The target is the ATP-dependent Lon protease of Sinirhodobacter populi, possibly a single domain of it.

Target sequence: MLPDHLRDLVAAHMPIIALAEAGPSASDLADAPQLDHWMAMREFTGRIVLFGDVTGHPLLHDTGIVTSQLFGIDAKTGWARTLSRWYRLGRQLTLDNGAFPCPRGFLPVTDPDVVAAALAAHADEIRRPAAEARDQ

Starting minibinder: SEEIIRFAMFLSDSPPGQETEEDALDDADYSFSDVAEPGASSATNLMRFLERRQARIERRRERYRRAFAQ

Computed backbone of the complex, before any changes:
Amino acid sequence: MLPDHLRDLVAAHMPIIALAEAGPSASDLADAPQLDHWMAMREFTGRIVLFGDVTGHPLLHDTGIVTSQLFGIDAKTGWARTLSRWYRLGRQLTLDNGAFPCPRGFLPVTDPDVVAAALAAHADEIRRPAAEARDQ
Amino acid sequence: SEEIIRFAMFLSDSPPGQETEEDALDDADYSFSDVAEPGASSATNLMRFLERRQARIERRRERYRRAFAQ
């Protein structure tokens, strides 16, 4: 059913989903960049990304960033897993002093538990085609 | 079909043979401050970055629709 290149892409995502579900080791977090004043956003495609102020990024200076797609988050413990890397999470951005303007296709998701539930559903959506491809 | 296109967009996929350099921007971490105009607030810079990102995603979706029409 899925085109071949999509099946390959699904297979490439499976290790990242597994990492996100397992969570980071202490050494993973020690080496990870940190995001402060962060917030999750849902794109109109359904993907979730983070924005925030990063420090210790291996490729970027200290700056405001938007991450690659998010696959795991634990705001209580203070970590996230994106497609590309682990992040340590510091203080979440609060919206108490005015709405943070977003384009029509993006929606802030302020409750990290809502984010985590959405990511679990995303993993299930991806896992279904991967399981079907493997059985063939 | 629209369901396959939705799934492809969810995975940030590009139609085969029609990948663009801008498609790779959605797979990496990017500074929204590096595209800032002088004097603009962080919120303004983020808004502009997200508008460009949305436009890129819509263009990719349209390319996918055309590819599936064949």
């Amino acid at each position: 059913m899925l085109p071949d290149h999509l099946r390959d892409l699904v297979a490439a995502h499976m290790p990242i989903i597994a990492l996100a579900e397992a969570g980071p080791s202490a050494s993973d977090l020690a080496d990870a960049p940190q995001l402060d004043h962060w917030m999750a956003m849902r794109e109109f495609t359904g993907r979730i990304v983070l924005f925030g102020d990063v420090t210790g990024h291996p490729l970027l200076h200290d700056t405001g960033i938007v991450t690659s797609q998010l696959f795991g988050i634990d705001a209580k413990t203070g970590w996230a897993r994106t497609l590309s890397r682990w992040y340590r999470l510091g203080r979440q951005l609060t919206l108490d002093n005015g709405a943070f303007p977003c384009p029509r296709g993006f929606l802030p998701v302020t409750d990290p538990d809502v984010v985590a539930a959405a990511l679990a559903a995303h993993a299930d959506e991806i896992r279904r085609p991967a399981a079907e491809a493997r059985d063939q | 079909s629209e369901e396959i296109i939705r799934f492809a967009m969810f995975l940030s996929d590009s139609p085969p043979g029609q990948e663009t350099e801008e498609d790779a921007l959605d797979d990496a971490d990017y500074s929204f401050s590096d595209v800032a105009e002088p004097g603009a607030s962080s919120a303004t810079n983020l808004m502009r970055f997200l508008e460009r990102r949305q436009a890129r995603i819509e263009r990719r979706r349209e390319r996918y629709r055309r590819a599936f029409a064949q």

All structures and changes in binding here are computed predictions, not measurements.

## Mutant 1

Problem: Binder loop residue A28 grazes target V66, T67 and S68, loop residue D34 hydrogen-bonds to target H61, and I57 in helix 3 rests against target F44. What does A28E+D34F+I57L do?

Solution: Predicted binding is about unchanged, so the start remains the running best. L57 still meets target F44, E28 stays peripheral, and F34 loses the hydrogen bond, which seems dispensable.

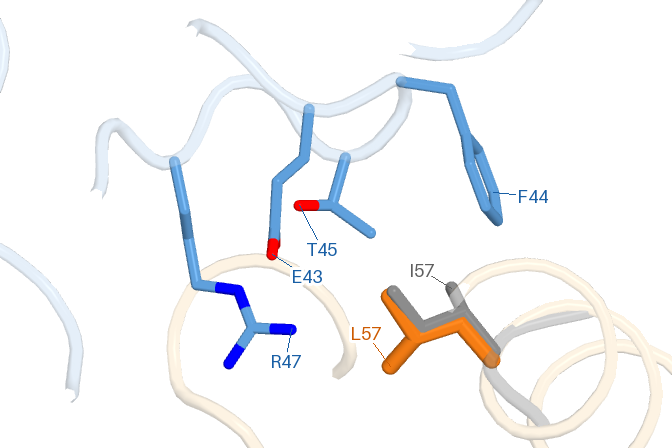
I57L beside target F44 and T45, with the old side chain gray, the new one orange and target residues blue. Only one of the repeated predictions is pictured each time, with dashes for its possible hydrogen bonds; the text follows the consensus of the predictions, so the two can differ.

## Mutant 2

Problem: Binder loop residue D29 forms a salt bridge with target R85 and hydrogen bonds with target H57, Y87 and the S68 backbone. Y64 in helix 3 hydrogen-bonds to target H5. How does D29Y+Y64H fare?

Solution: It is expected to hurt. No reliable pose emerges, but bulky, neutral tyrosine probably cannot reproduce aspartate's polar network.

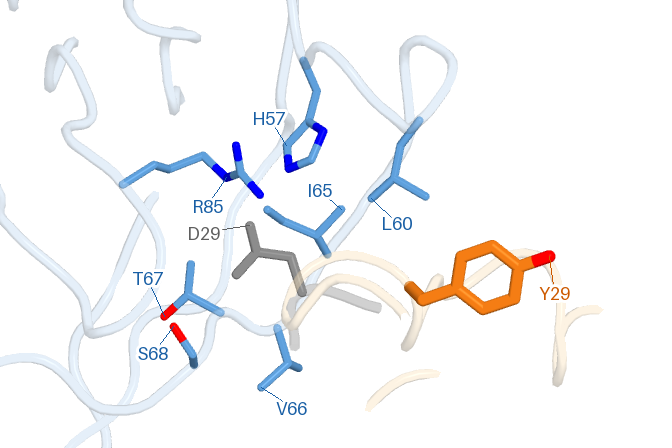
D29Y overlaid on the earlier pose, near target H57, S68 and R85.

## Mutant 3

Problem: Binder loop residue S12 hydrogen-bonds to target R47. In helix 3, L50 nestles among target M41, P103 and F106, while E58 touches target F44. What follows from S12A+L50D+E58L?

Solution: These mutations are expected to hurt badly. The binder's placement is uncertain, though putting a charge into L50's hydrophobic site is a plausible cause.

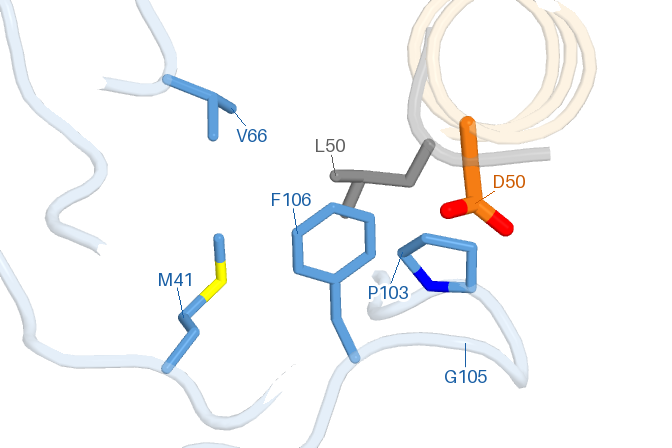
L50D among target M41, P103 and F106.

## Mutant 4

Problem: Binder D29 holds its polar network. R53 in helix 3 salt-bridges target E43 and leans on target F106, close to the target's positive R47. What about D29Q+R53V?

Solution: The pair is expected to hurt. There is no dependable structure, but neither replacement is charged, so both salt bridges are presumably lost.

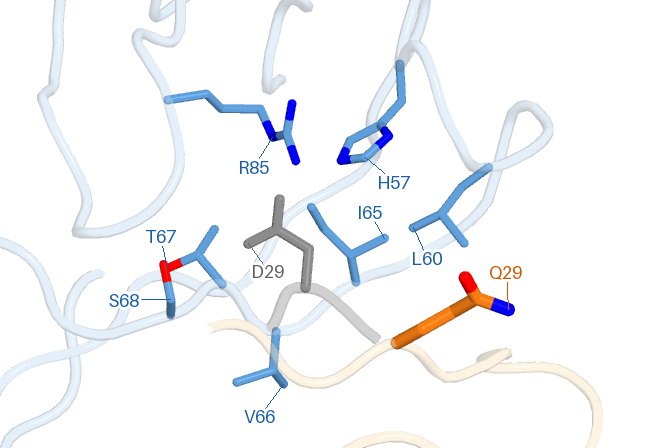
D29Q overlaid on the earlier pose, near target H57, S68 and R85.

## Mutant 5

Problem: Binder D27 in helix 2 brushes target S68 and L83, and Q54 in helix 3 contacts target F44 and F106. How does D27N+Q54Y compare?

Solution: It is expected to help and becomes the running best. Y54 lies against target F44, R104 and G105, while N27 makes only glancing contacts. The ring's broad surface may explain the gain, though neither mutation is tested alone.

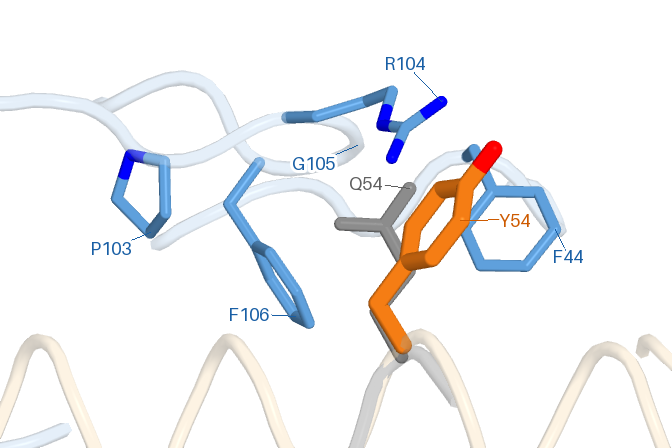
Q54Y with target F44, R104, G105 and F106.

## Mutant 6

Problem: Binder F10 in helix 1 fits against target G46, R47, H122 and I126. In helix 3, F49 covers target V66, and Y54 meets target F44, R104 and G105. What does F10Y+F49R+Y54F do?

Solution: This trio is expected to hurt greatly. F54 keeps its partners and Y10 adds hydrogen bonds to target Q69 and R47, but R49 makes no lasting contact. Uncovering hydrophobic V66 on the target may contribute.

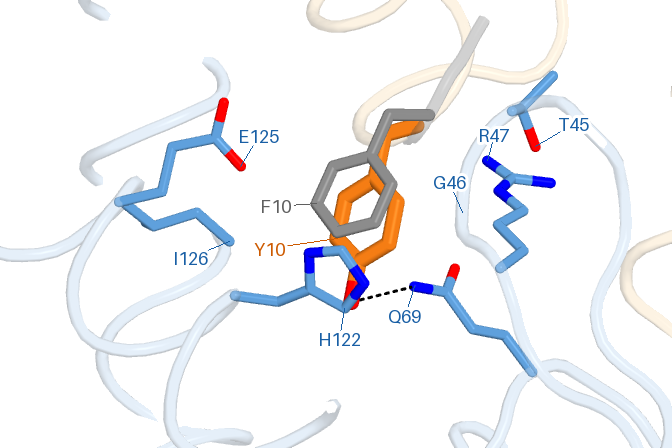
F10Y near target R47, Q69, H122 and I126.

## Mutant 7

Problem: Binder L11 in helix 1 touches target L9, H13 and I126. Loop residue D13 hydrogen-bonds to target H5 and touches target L6 and L9. What comes of L11V+D13N?

Solution: Together they are expected to hurt. The shorter V11 no longer reaches target I126, and N13 trades its old partners for a hydrogen bond to target R47. Either loss could be responsible.

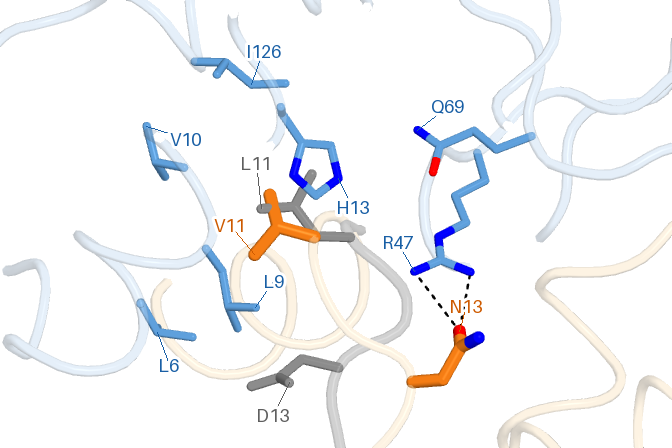
L11V+D13N with target L6, L9, H13, R47 and I126.

## Mutant 8

Problem: Binder M9 in helix 1 skims target T45 and R47. Loop residues S12 and S31 hydrogen-bond to target R47 and T63, respectively. How does M9L+S12G+S31D fare?

Solution: Expected to help, it becomes the running best. Binder L9 settles onto target T45, and D31 keeps the bond to target T63. G12 loses its bond to target R47, but binder N27 gains one. These small shifts single out no cause.

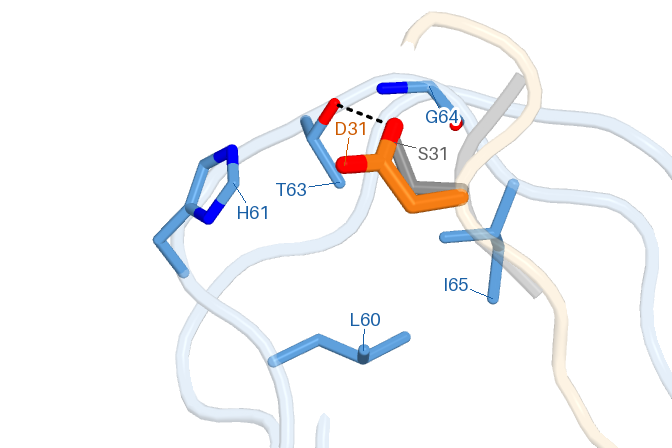
S31D beside target L60, H61 and T63.

## Mutant 9

Problem: In binder helix 3, R53 engages target E43 and F106, while R61 now only grazes target F44. What does R53K+R61V do?

Solution: It is expected to hurt severely. K53 keeps both partners and V61 has none, while binder D31 and S33 lose hydrogen bonds to target T63. The contacts do not fully explain so large an effect, though lysine may be a poor substitute for arginine's flat, hydrogen-bonding tip.

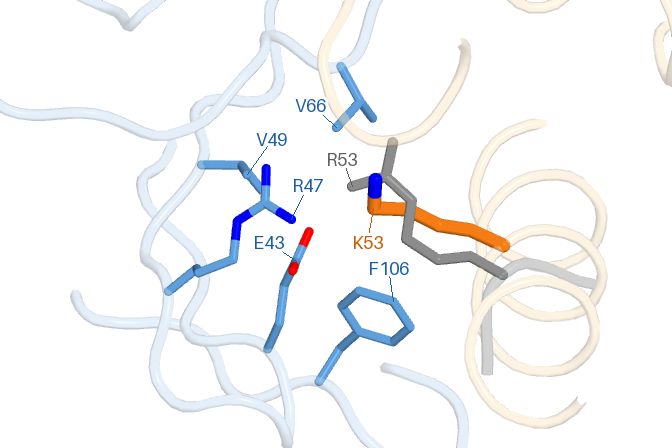
R53K with target E43, R47 and F106.

## Mutant 10

Problem: Binder L9 sits on target T45, and binder R53 pairs with target E43. What happens with L9H+R53P?

Solution: The mutations are expected to hurt a great deal. No trustworthy pose is available, but proline cannot form the salt bridge and probably distorts helix 3.

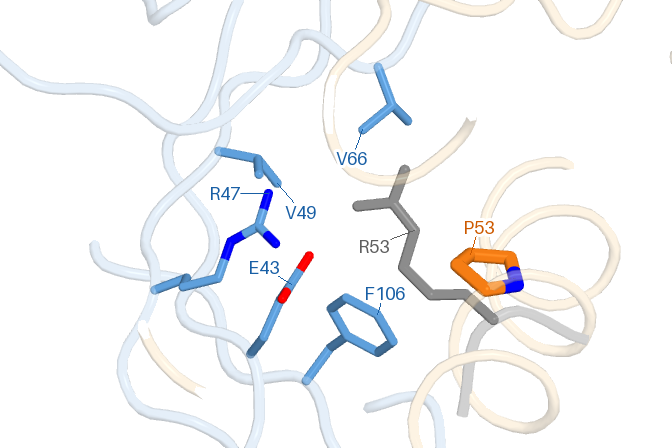
R53P near target E43, R47 and F106.

## Mutant 11

Problem: Binder L9 contacts target T45, and its neighbour F10 meets target G46, R47, H122 and I126. How does L9M+F10L compare?

Solution: This pair is expected to hurt. M9 still touches target T45, but L10 shifts toward target E125 and Q69, leaving H122 and I126. Leucine seems to fill the site less well than phenylalanine.

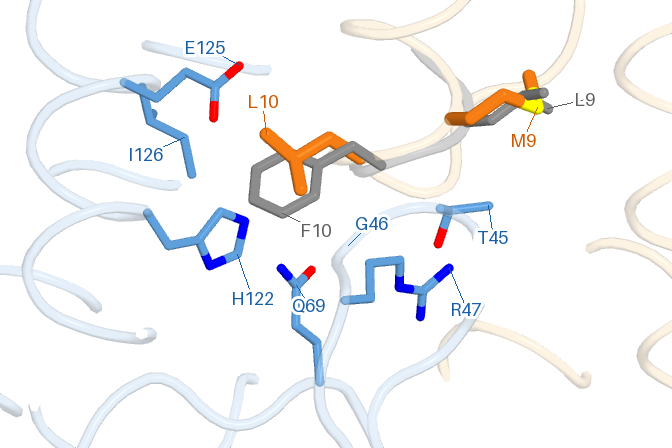
L9M+F10L beside target T45, H122, E125 and I126.

## Mutant 12

Problem: Binder D13 hydrogen-bonds to target H5 beside target L6 and L9, and loop residue S33 hydrogen-bonds to target T63. What follows from D13A+S33N?

Solution: The pair is expected to help and is carried into the running best. N33 keeps the bond, A13 makes only faint contact, and binder Y64 now also rests against target H5. Removing a charge beside two leucines may be favorable, although neutral N13 did not rescue mutant 7.

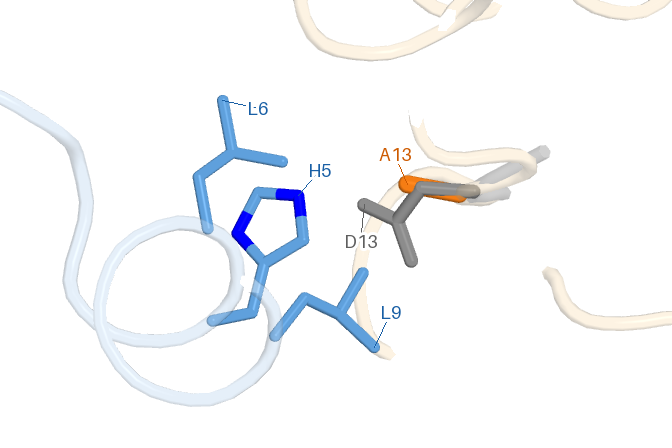
D13A with target H5, L6 and L9.

## Mutant 13

Problem: Binder F10 lies against target H122 and I126, loop residue Y30 pairs backbones with target V66, and R53 bridges to target E43. What does F10Y+Y30I+R53G do?

Solution: It is expected to hurt. I30 preserves the backbone bond and Y10 adds a hydrogen bond to target H122, but G53 loses touch with the target. The missing salt bridge and glycine's flexibility within a helix are likely costs.

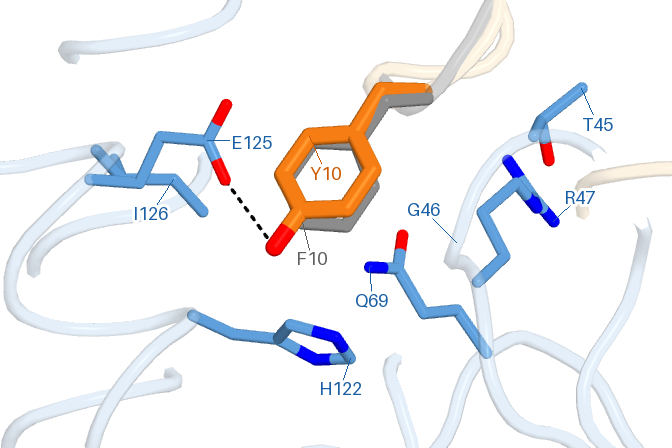
F10Y among target G46, R47, H122 and I126.

## Mutant 14

Problem: Binder F10 touches target H122 and I126, N27 hydrogen-bonds to target R47, and Y54 spans target F44, R104 and G105. What about F10R+N27W+Y54E?

Solution: The combination is expected to hurt. R10 gains a salt bridge with target E125 but leaves I126, W27 reaches target L9, H13 and L83, and E54 retains only target F44. The new contacts apparently cannot repay the lost aromatic packing.

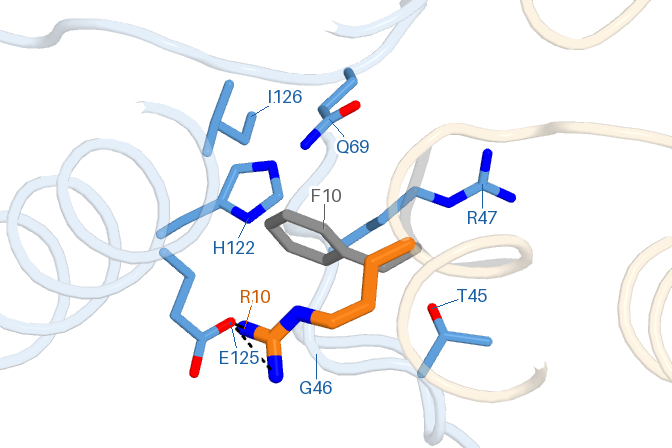
F10R near target T45, H122, E125 and I126.

## Mutant 15

Problem: Binder F49 covers target V66, and R53, a helical turn away, meets target E43 and F106. How does F49N+R53I fare?

Solution: This mutant is expected to hurt sharply. N49 finds no stable partner, and I53 keeps only target F106. Losing a hydrophobic contact and a salt bridge together probably accounts for it.

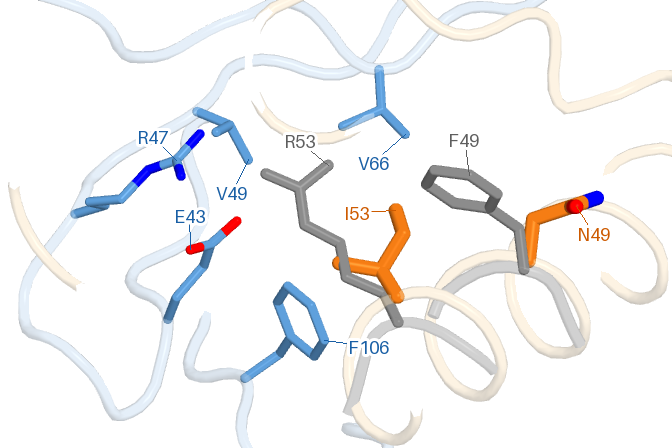
F49N+R53I with target E43, V66 and F106.

## Mutant 16

Problem: Binder loop residue F32 pairs backbones with target G64 and lies along target I65, while binder E58 touches target F44. What comes of F32R+E58D?

Solution: They are expected to hurt. R32 keeps its contacts and adds target F51 and a bond to the I65 backbone. However, D58 scarcely reaches target F44, and binder L50 and I57 lose target M41 and T45, respectively. Looser packing along helix 3 may be the cost.

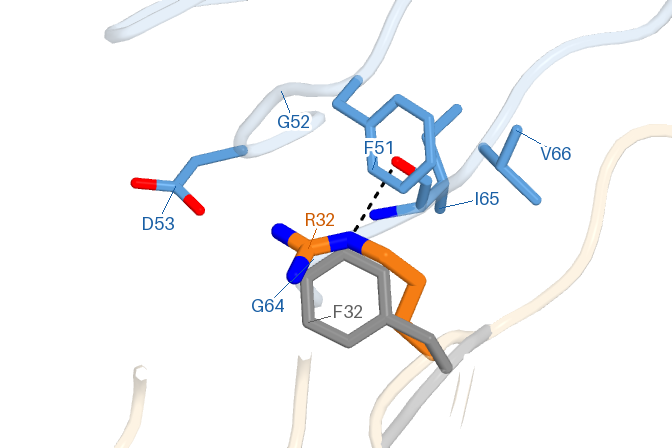
F32R beside target F51, G64 and I65.

## What the predictions favor

The overall best is mutant 12, carrying M9L+S12G+D13A+D27N+S31D+S33N+Q54Y. It is predicted to bind far better than the start, with a confidently modelled interface.

Final sequence: SEEIIRFALFLGASPPGQETEEDALDNADYDFNDVAEPGASSATNLMRFLERRYARIERRRERYRRAFAQ

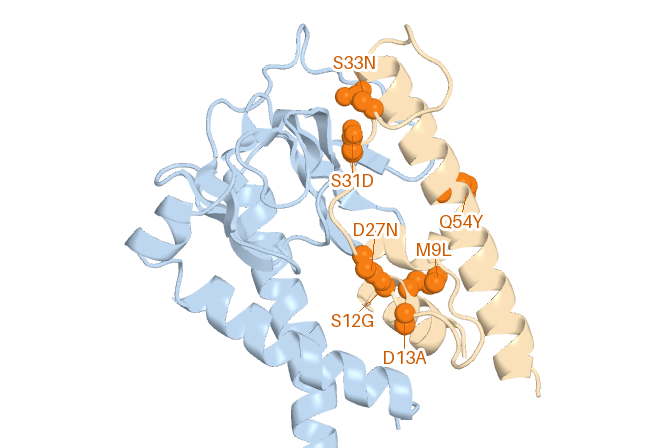
The final complex, with the target pale blue, the binder pale orange and side chains that differ from the start as orange spheres.

Because mutations always come in groups, preferences at single positions are inferences. In binder helix 1, the predictions favor phenylalanine at 10 and leucine at 11, both reaching target I126. In the loops, they favor aspartate at 29 facing target R85, and accept a small, neutral residue at 13. Binder positions 30 and 32 pair backbones with the target's G64–V66 strand.

In binder helix 3, they favor hydrophobic F49 against target V66, L50 against target M41, P103 and F106, and tyrosine at 54 beside target F44. Arginine at 53, opposite target E43, is also preferred: every mutant replacing it fares worse, even with lysine.

The predictions argue against putting polar or charged residues in those hydrophobic sites, placing proline or glycine at binder position 53, and assuming that an extra hydrogen bond makes up for lost packing.